Scientist: The target is an acetyltransferase (GNAT) family protein from Kribbella, possibly a single domain of it: MVWVDRAASDSSMVYFGIFRDQALIGQIFLHDRDEQQREALVGYHVFSAAHRGTGTGTAALRLLQRYVVEQLPLKRIIVITSTDNRASQRLAMRCGFALAGAPSEDPDGLLYEWMVPLG

The starting minibinder is: IRLLAAKVEKKDGYYIVDTKIEEKPDLSKFSDLLLDKLKEIKKNKDGTYTVTYKVPPEEFNEVLIVVFQHLAN

The two are predicted to dock like this:
């Protein structure tokens, strides 16, 4: 009947609000979870330029990595970005992601992966 | 900084937003918007609570911001 079961729908995501004190300043989230391959893509956005370049992205991604290790049965998480998005590239590298080539659906993009430590 | 989580699933044309909190929810602290979207409060085996909202797609961004602001307070 349906090729997509409820658990495999592309609407299954984990969203995080990024907070400085009581202020919501951005979001970071896991999307396109693949439960068979035990992987997910990472998306993030800092709402205001005033909060960019302050270490917010690095701190948020490291907190997400800890959450993944402690709470989710994932083998890896993936950041896909473009060659002209140097801030995203640097963020991924600072957080221990490794460049693993180009995404198959976007050969001009960059795929950074973080292999989740067994813990 | 800190992160607060919400799990989101699209079901029957709505977004189902699950949040997990440590203490019993106090409905007197919920905004009218959140009460309007509230679907379920369930106590989990570990003593935490899952608070579930049912959100129309056109309201998702607005409601999710309010959910996170509520969780932070």

Colleague: All structures and effects on binding here are computed, so they are presumably reasonable estimates, but none is a measurement.

Scientist: What happens in the first round, with L3K?

Colleague: Predicted binding is greatly reduced. L3, on the binder's first strand, nestles among the target's F16, I18, I28 and L63, a hydrophobic patch between sheet and helix. With lysine there, no reliable binding arrangement emerges. Burying a charge among those side chains is probably too costly, so the starting design remains our template, the best so far.

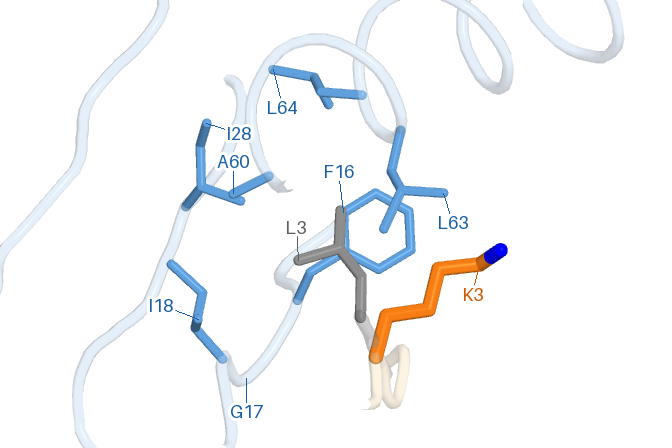
L3K near target F16, I18, I28 and L63, with the old side chain in gray, the new one in orange and target residues in blue. Here and below, any dashes link polar atoms that lie close in one sampled model; the text goes by what most predictions agree on, which may be fewer bonds.

Scientist: How about I1M together with L33I?

Colleague: That is a far poorer predicted binder, and we keep the template. At the binder's tip, I1 lies against target F19, R20, A59 and A60, while L33, in the binder's first helix, has no consistent contact. The variant's placement is too uncertain to read. Methionine's flexibility might suit the tip less well, or the β-branched isoleucine might disturb the helix; the pair doesn't tell us which.

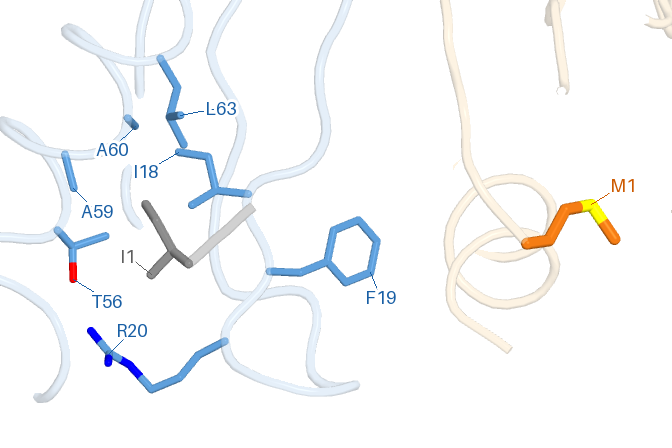
I1M, with the variant overlaid on the earlier design's pose, near target F19, R20, A59 and A60.

Scientist: And I1F with Q69L?

Colleague: Predicted binding is essentially unchanged, so neither is kept. F1 retains the target's R20 and A59, trading F19 and A60 for I25 and T56. In the binder's second helix, Q69 only grazes target F19, whereas L69 leans on target L24. There seems to be room for a ring at the tip, though the two effects could offset each other.

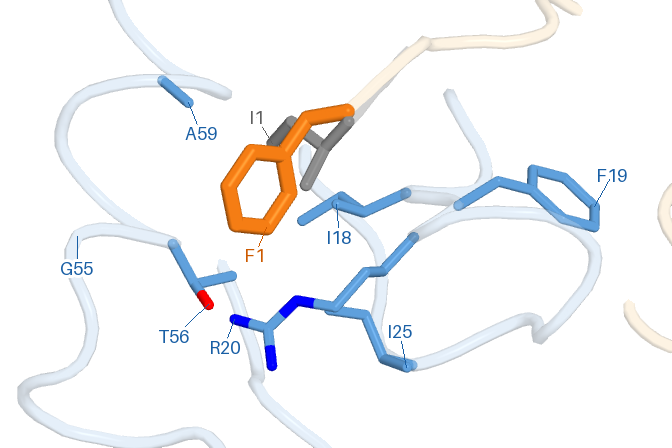
I1F beside target R20, I25, T56 and A59.

Scientist: What does the combination of F60R and F68V do?

Colleague: It is expected to reduce affinity, and the template stays. Both positions are in the binder's second helix. F60 rests against target Y15, and F68 spreads over target Y15, F16, G17, F19 and L24. The variant has no dependable docking position. A glycine leaves a hollow on a sheet that a ring can fill and valine probably cannot, but replacing F60 with a charged residue could matter too.

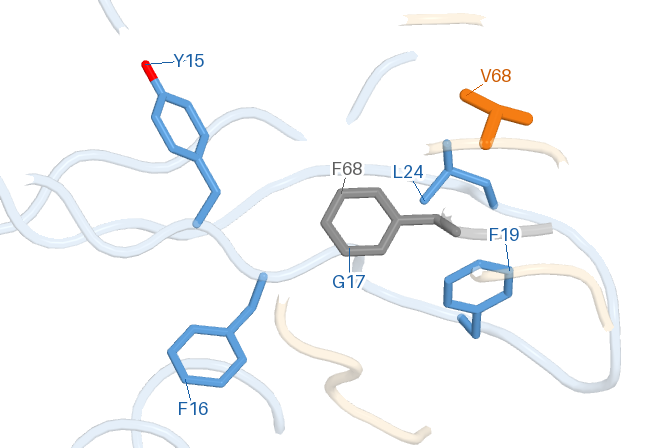
F68V facing target Y15, F16, G17, F19 and L24.

Scientist: Next is L4A with E9V.

Colleague: The modelled interaction stays about as strong, and we don't adopt them. Like L4, A4 hydrogen-bonds backbone to backbone with target G17 and touches F19. Farther along the binder strand, E9's salt bridge to target R6 gives way to a valine contact with S12, and binder I65 loses touch with target L24. That suggests neither the full leucine nor the salt bridge is essential.

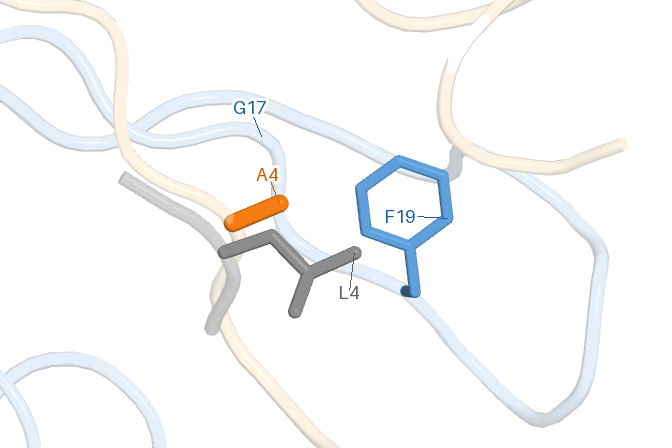
L4A next to target G17 and F19.

Scientist: What about R2Y and A5V?

Colleague: Predicted binding is improved, and this becomes the template. Both sit on the binder's first strand. Y2 keeps arginine's backbone hydrogen bond to target F19 and adds side-chain contact with that residue. V5 meets target F16, as alanine does, but offers more nonpolar surface and generally favors strands. Either or both could explain the gain.

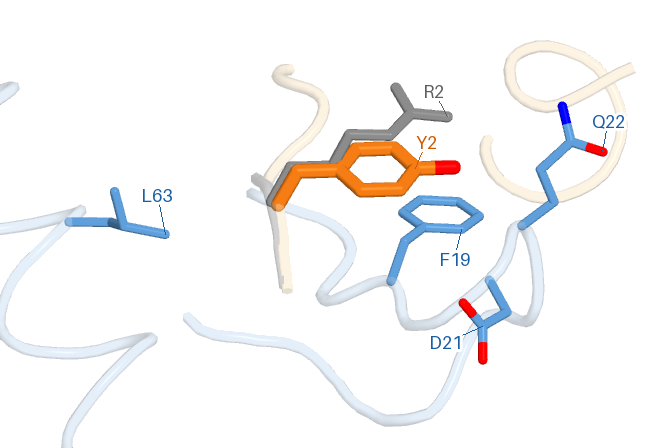
R2Y with target F19, D21 and Q22.

Scientist: On that template, what does A72N do?

Colleague: It is expected to enhance affinity, so we carry it forward. A72, at the end of the binder's second helix, just makes contact with target F19. Asparagine keeps that and adds hydrogen bonds to both the backbone and side chain of Q22, in a target loop. Its short amide appears well matched to this polar rim.

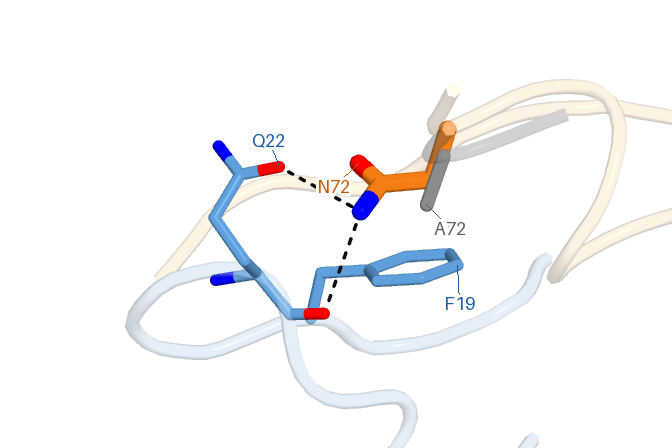
A72N alongside target F19 and Q22.

Scientist: And K10F?

Colleague: There is no real change in predicted binding, and lysine stays. K10, far along the binder's first strand, lies against target S11, which phenylalanine hardly reaches. A small polar loop residue presumably offers a ring little to bury itself against.

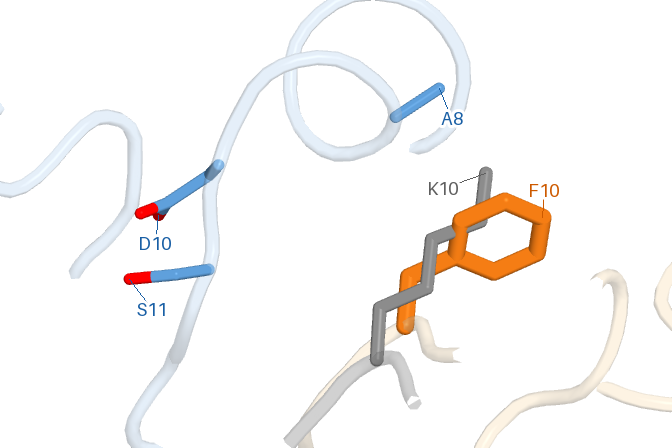
K10F near target A8, D10 and S11.

Scientist: Does V66I make a difference?

Colleague: Predicted affinity is about the same, so the template is unaltered. Position 66 is in the binder's second helix, but neither side chain has a lasting contact with the target. The extra carbon apparently adds nothing to the interface.

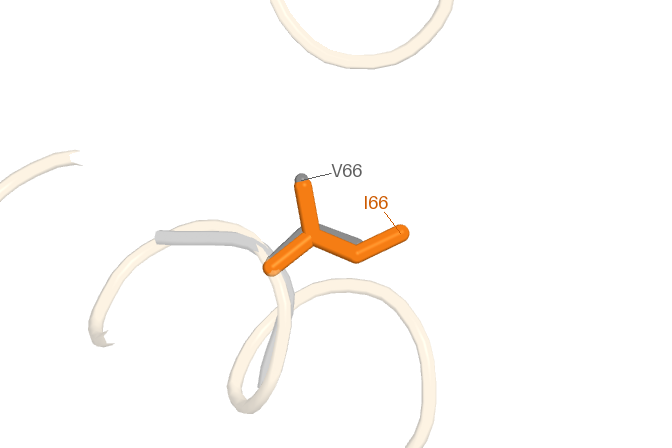
V66I, with no target residue near enough to be drawn.

Scientist: What comes of K7D with V8L?

Colleague: The modelled interaction gets much weaker, and both are dropped. On the binder's first strand, K7 brushes target M13 and Y67, while V8 pairs with M13's backbone and sits against M13 and Y15. D7 has no regular partner, and L8 touches target A8 instead, without the backbone bond.

The binder also shifts. Its Y2, Y15 and L64 lose side-chain contacts with target F19, M13 and Y15, respectively. New contacts, including a salt bridge from binder K10 to target D5, evidently don't compensate. Aspartate is a poor strand former and leucine lacks valine's β-branching, so either might loosen the pairing.

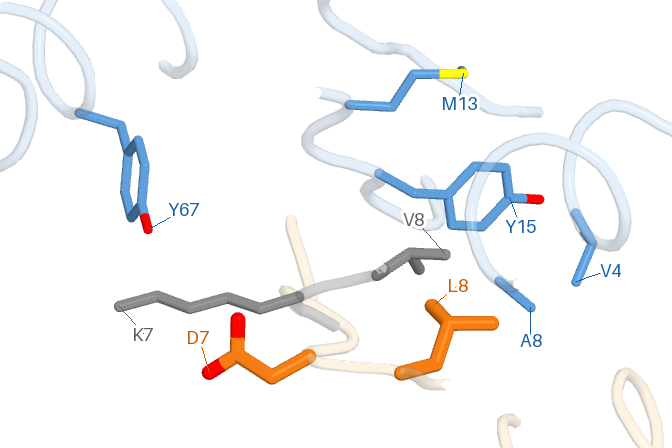
V8L and K7D near target V4, A8, M13, Y15 and Y67.

Scientist: How does I65L fare?

Colleague: It is neither a better nor a poorer predicted binder, and we retain isoleucine. From the binder's second helix, I65 touches target L24; leucine touches both L24 and F47. Either hydrophobic shape seems to serve, and an added contact need not bring a gain.

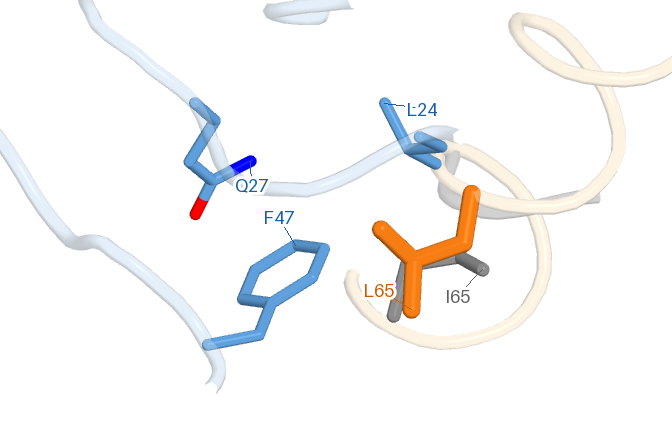
I65L beside target L24, Q27 and F47.

Scientist: What about L3K again, now on the current template?

Colleague: It is again expected to reduce affinity sharply, so leucine stays. L3 still occupies the patch formed by target F16, I18, I28 and L63, and the lysine variant cannot be placed with confidence. The gains elsewhere don't appear to make a charge acceptable here.

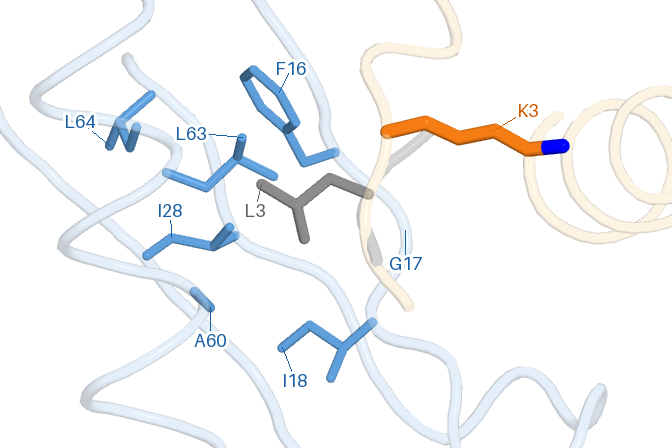
L3K amid target F16, I18, I28, A60, L63 and L64.

Scientist: And A6R?

Colleague: Predicted binding falls steeply, and the template holds. A6, in the middle of the binder's first strand, hydrogen-bonds through its backbone to target Y15. With arginine, no convincing complex forms in the prediction. It could make the same backbone bond in principle, so I infer that its long, charged side chain crowds the interface or the binder's own core.

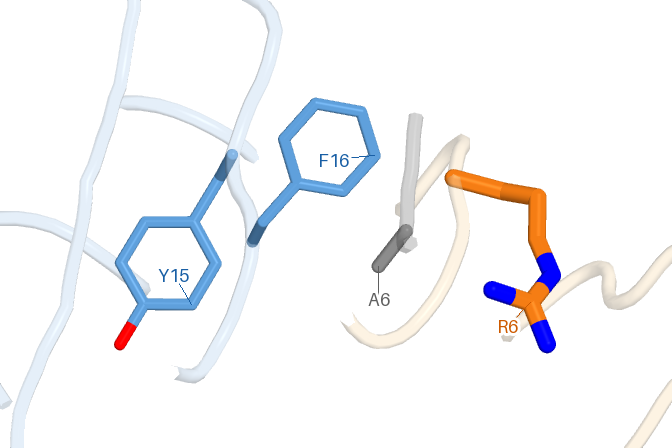
A6R next to target Y15 and F16.

Scientist: What does N72F give?

Colleague: A much poorer predicted binder, so we stay with asparagine. F72 touches target F19 and Q22 but loses both hydrogen bonds to Q22, and a new contact between binder V5 and target W3 doesn't rescue it. Alanine also lacks those bonds, so the ring's bulk may be an additional problem. This spot seems to prefer a compact polar group.

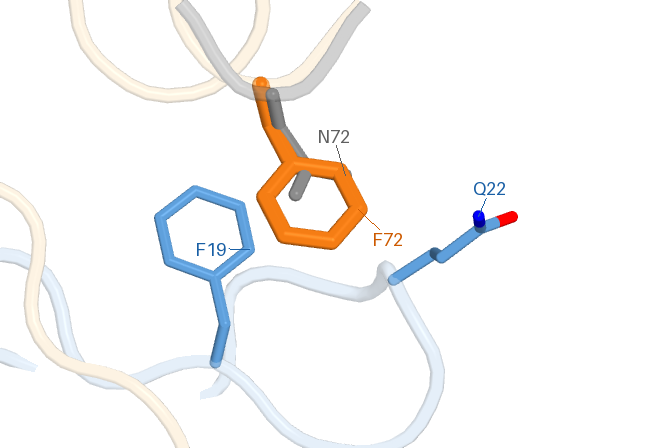
N72F against target F19 and Q22.

Scientist: How about I1T with L64Y?

Colleague: The modelled interaction weakens greatly, and neither substitution is carried forward. In this template, I1 touches target R20 and A59; threonine keeps only A59. In the binder's second helix, Y64 retains leucine's contact with target Y15 and adds a hydrogen bond to Q27, while binder L3 picks up target A60. The contacts alone don't explain so large a drop. Lost nonpolar surface at the tip and crowding by tyrosine are both possible.

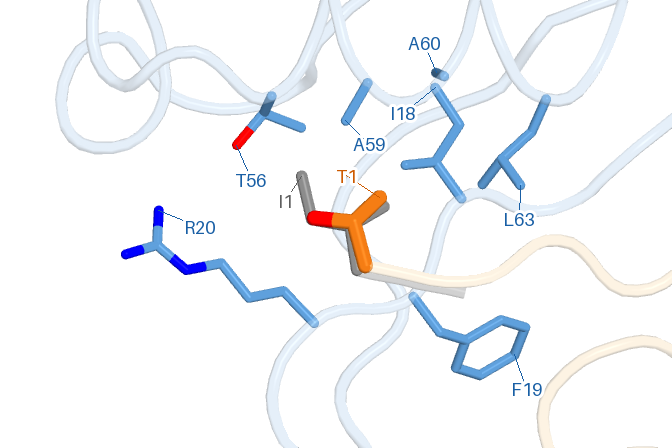
I1T near target I18, F19, R20, T56 and A59.

Scientist: And E9Y?

Colleague: Predicted binding is improved, making this the new template. By now E9, on the binder's first strand, only skims target S11 and S12, without its original salt bridge. Tyrosine settles against target R6 and S12, and binder K7, D18 and K20 all gain contact with target W3. A ring can lie along an arginine side chain, which may help steady the target's N-terminal loop against the binder.

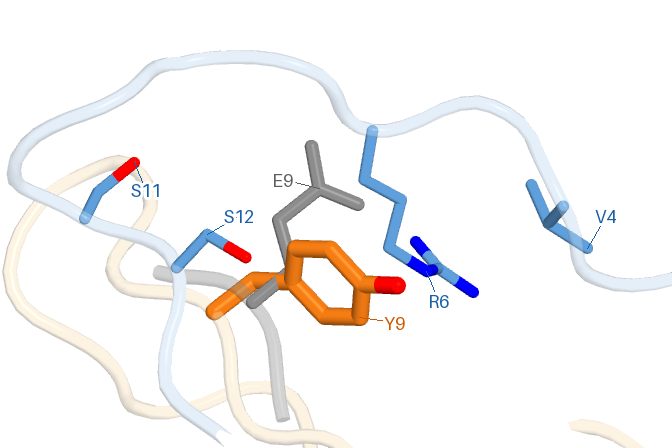
E9Y with target V4, R6, S11 and S12.

Scientist: Which design comes out best overall?

Colleague: That one, a far better predicted binder than the start, with a confidently modelled interface. It carries R2Y, A5V, E9Y and A72N: IYLLVAKVYKKDGYYIVDTKIEEKPDLSKFSDLLLDKLKEIKKNKDGTYTVTYKVPPEEFNEVLIVVFQHLNN

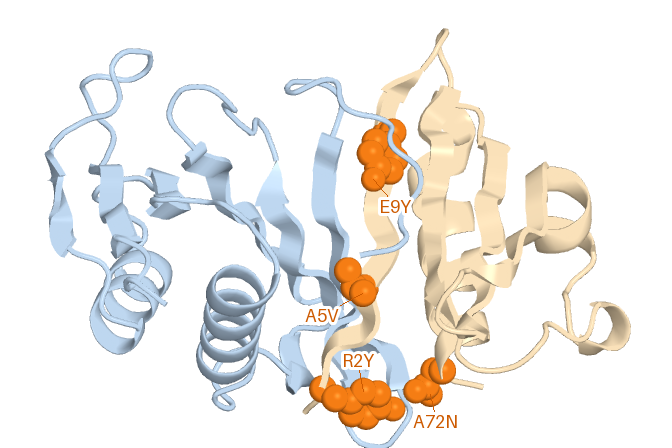
The whole final complex, with the target in pale blue, the binder in pale orange and side chains that differ from the start as orange spheres.

Scientist: So what does this target want from a binder?

Colleague: The predictions favor a strand that extends the target's sheet, with binder positions 2, 4, 6 and 8 pairing with the backbone of target F19, G17, Y15 and M13. Along that strand they favor leucine at 3 for the hydrophobic patch, a small residue at 6, and tyrosine at 9 against target R6. Y2 and V5 help as a pair. K7 and V8 are best kept, and isoleucine or phenylalanine can serve at the tip.

The binder's second helix covers the sheet, with F60 and L64 on target Y15, isoleucine or leucine at 65 on L24, and F68 over G17. At 72, the predictions favor a short amide that can hydrogen-bond to target Q22.

They argue against lysine at 3, arginine at 6, a bulky ring at 72, and changes that disrupt the strand pairing or strip the helix of its aromatic residues. Extra hydrophobic bulk at 10 or 66, where there is little target to meet, brings no predicted gain.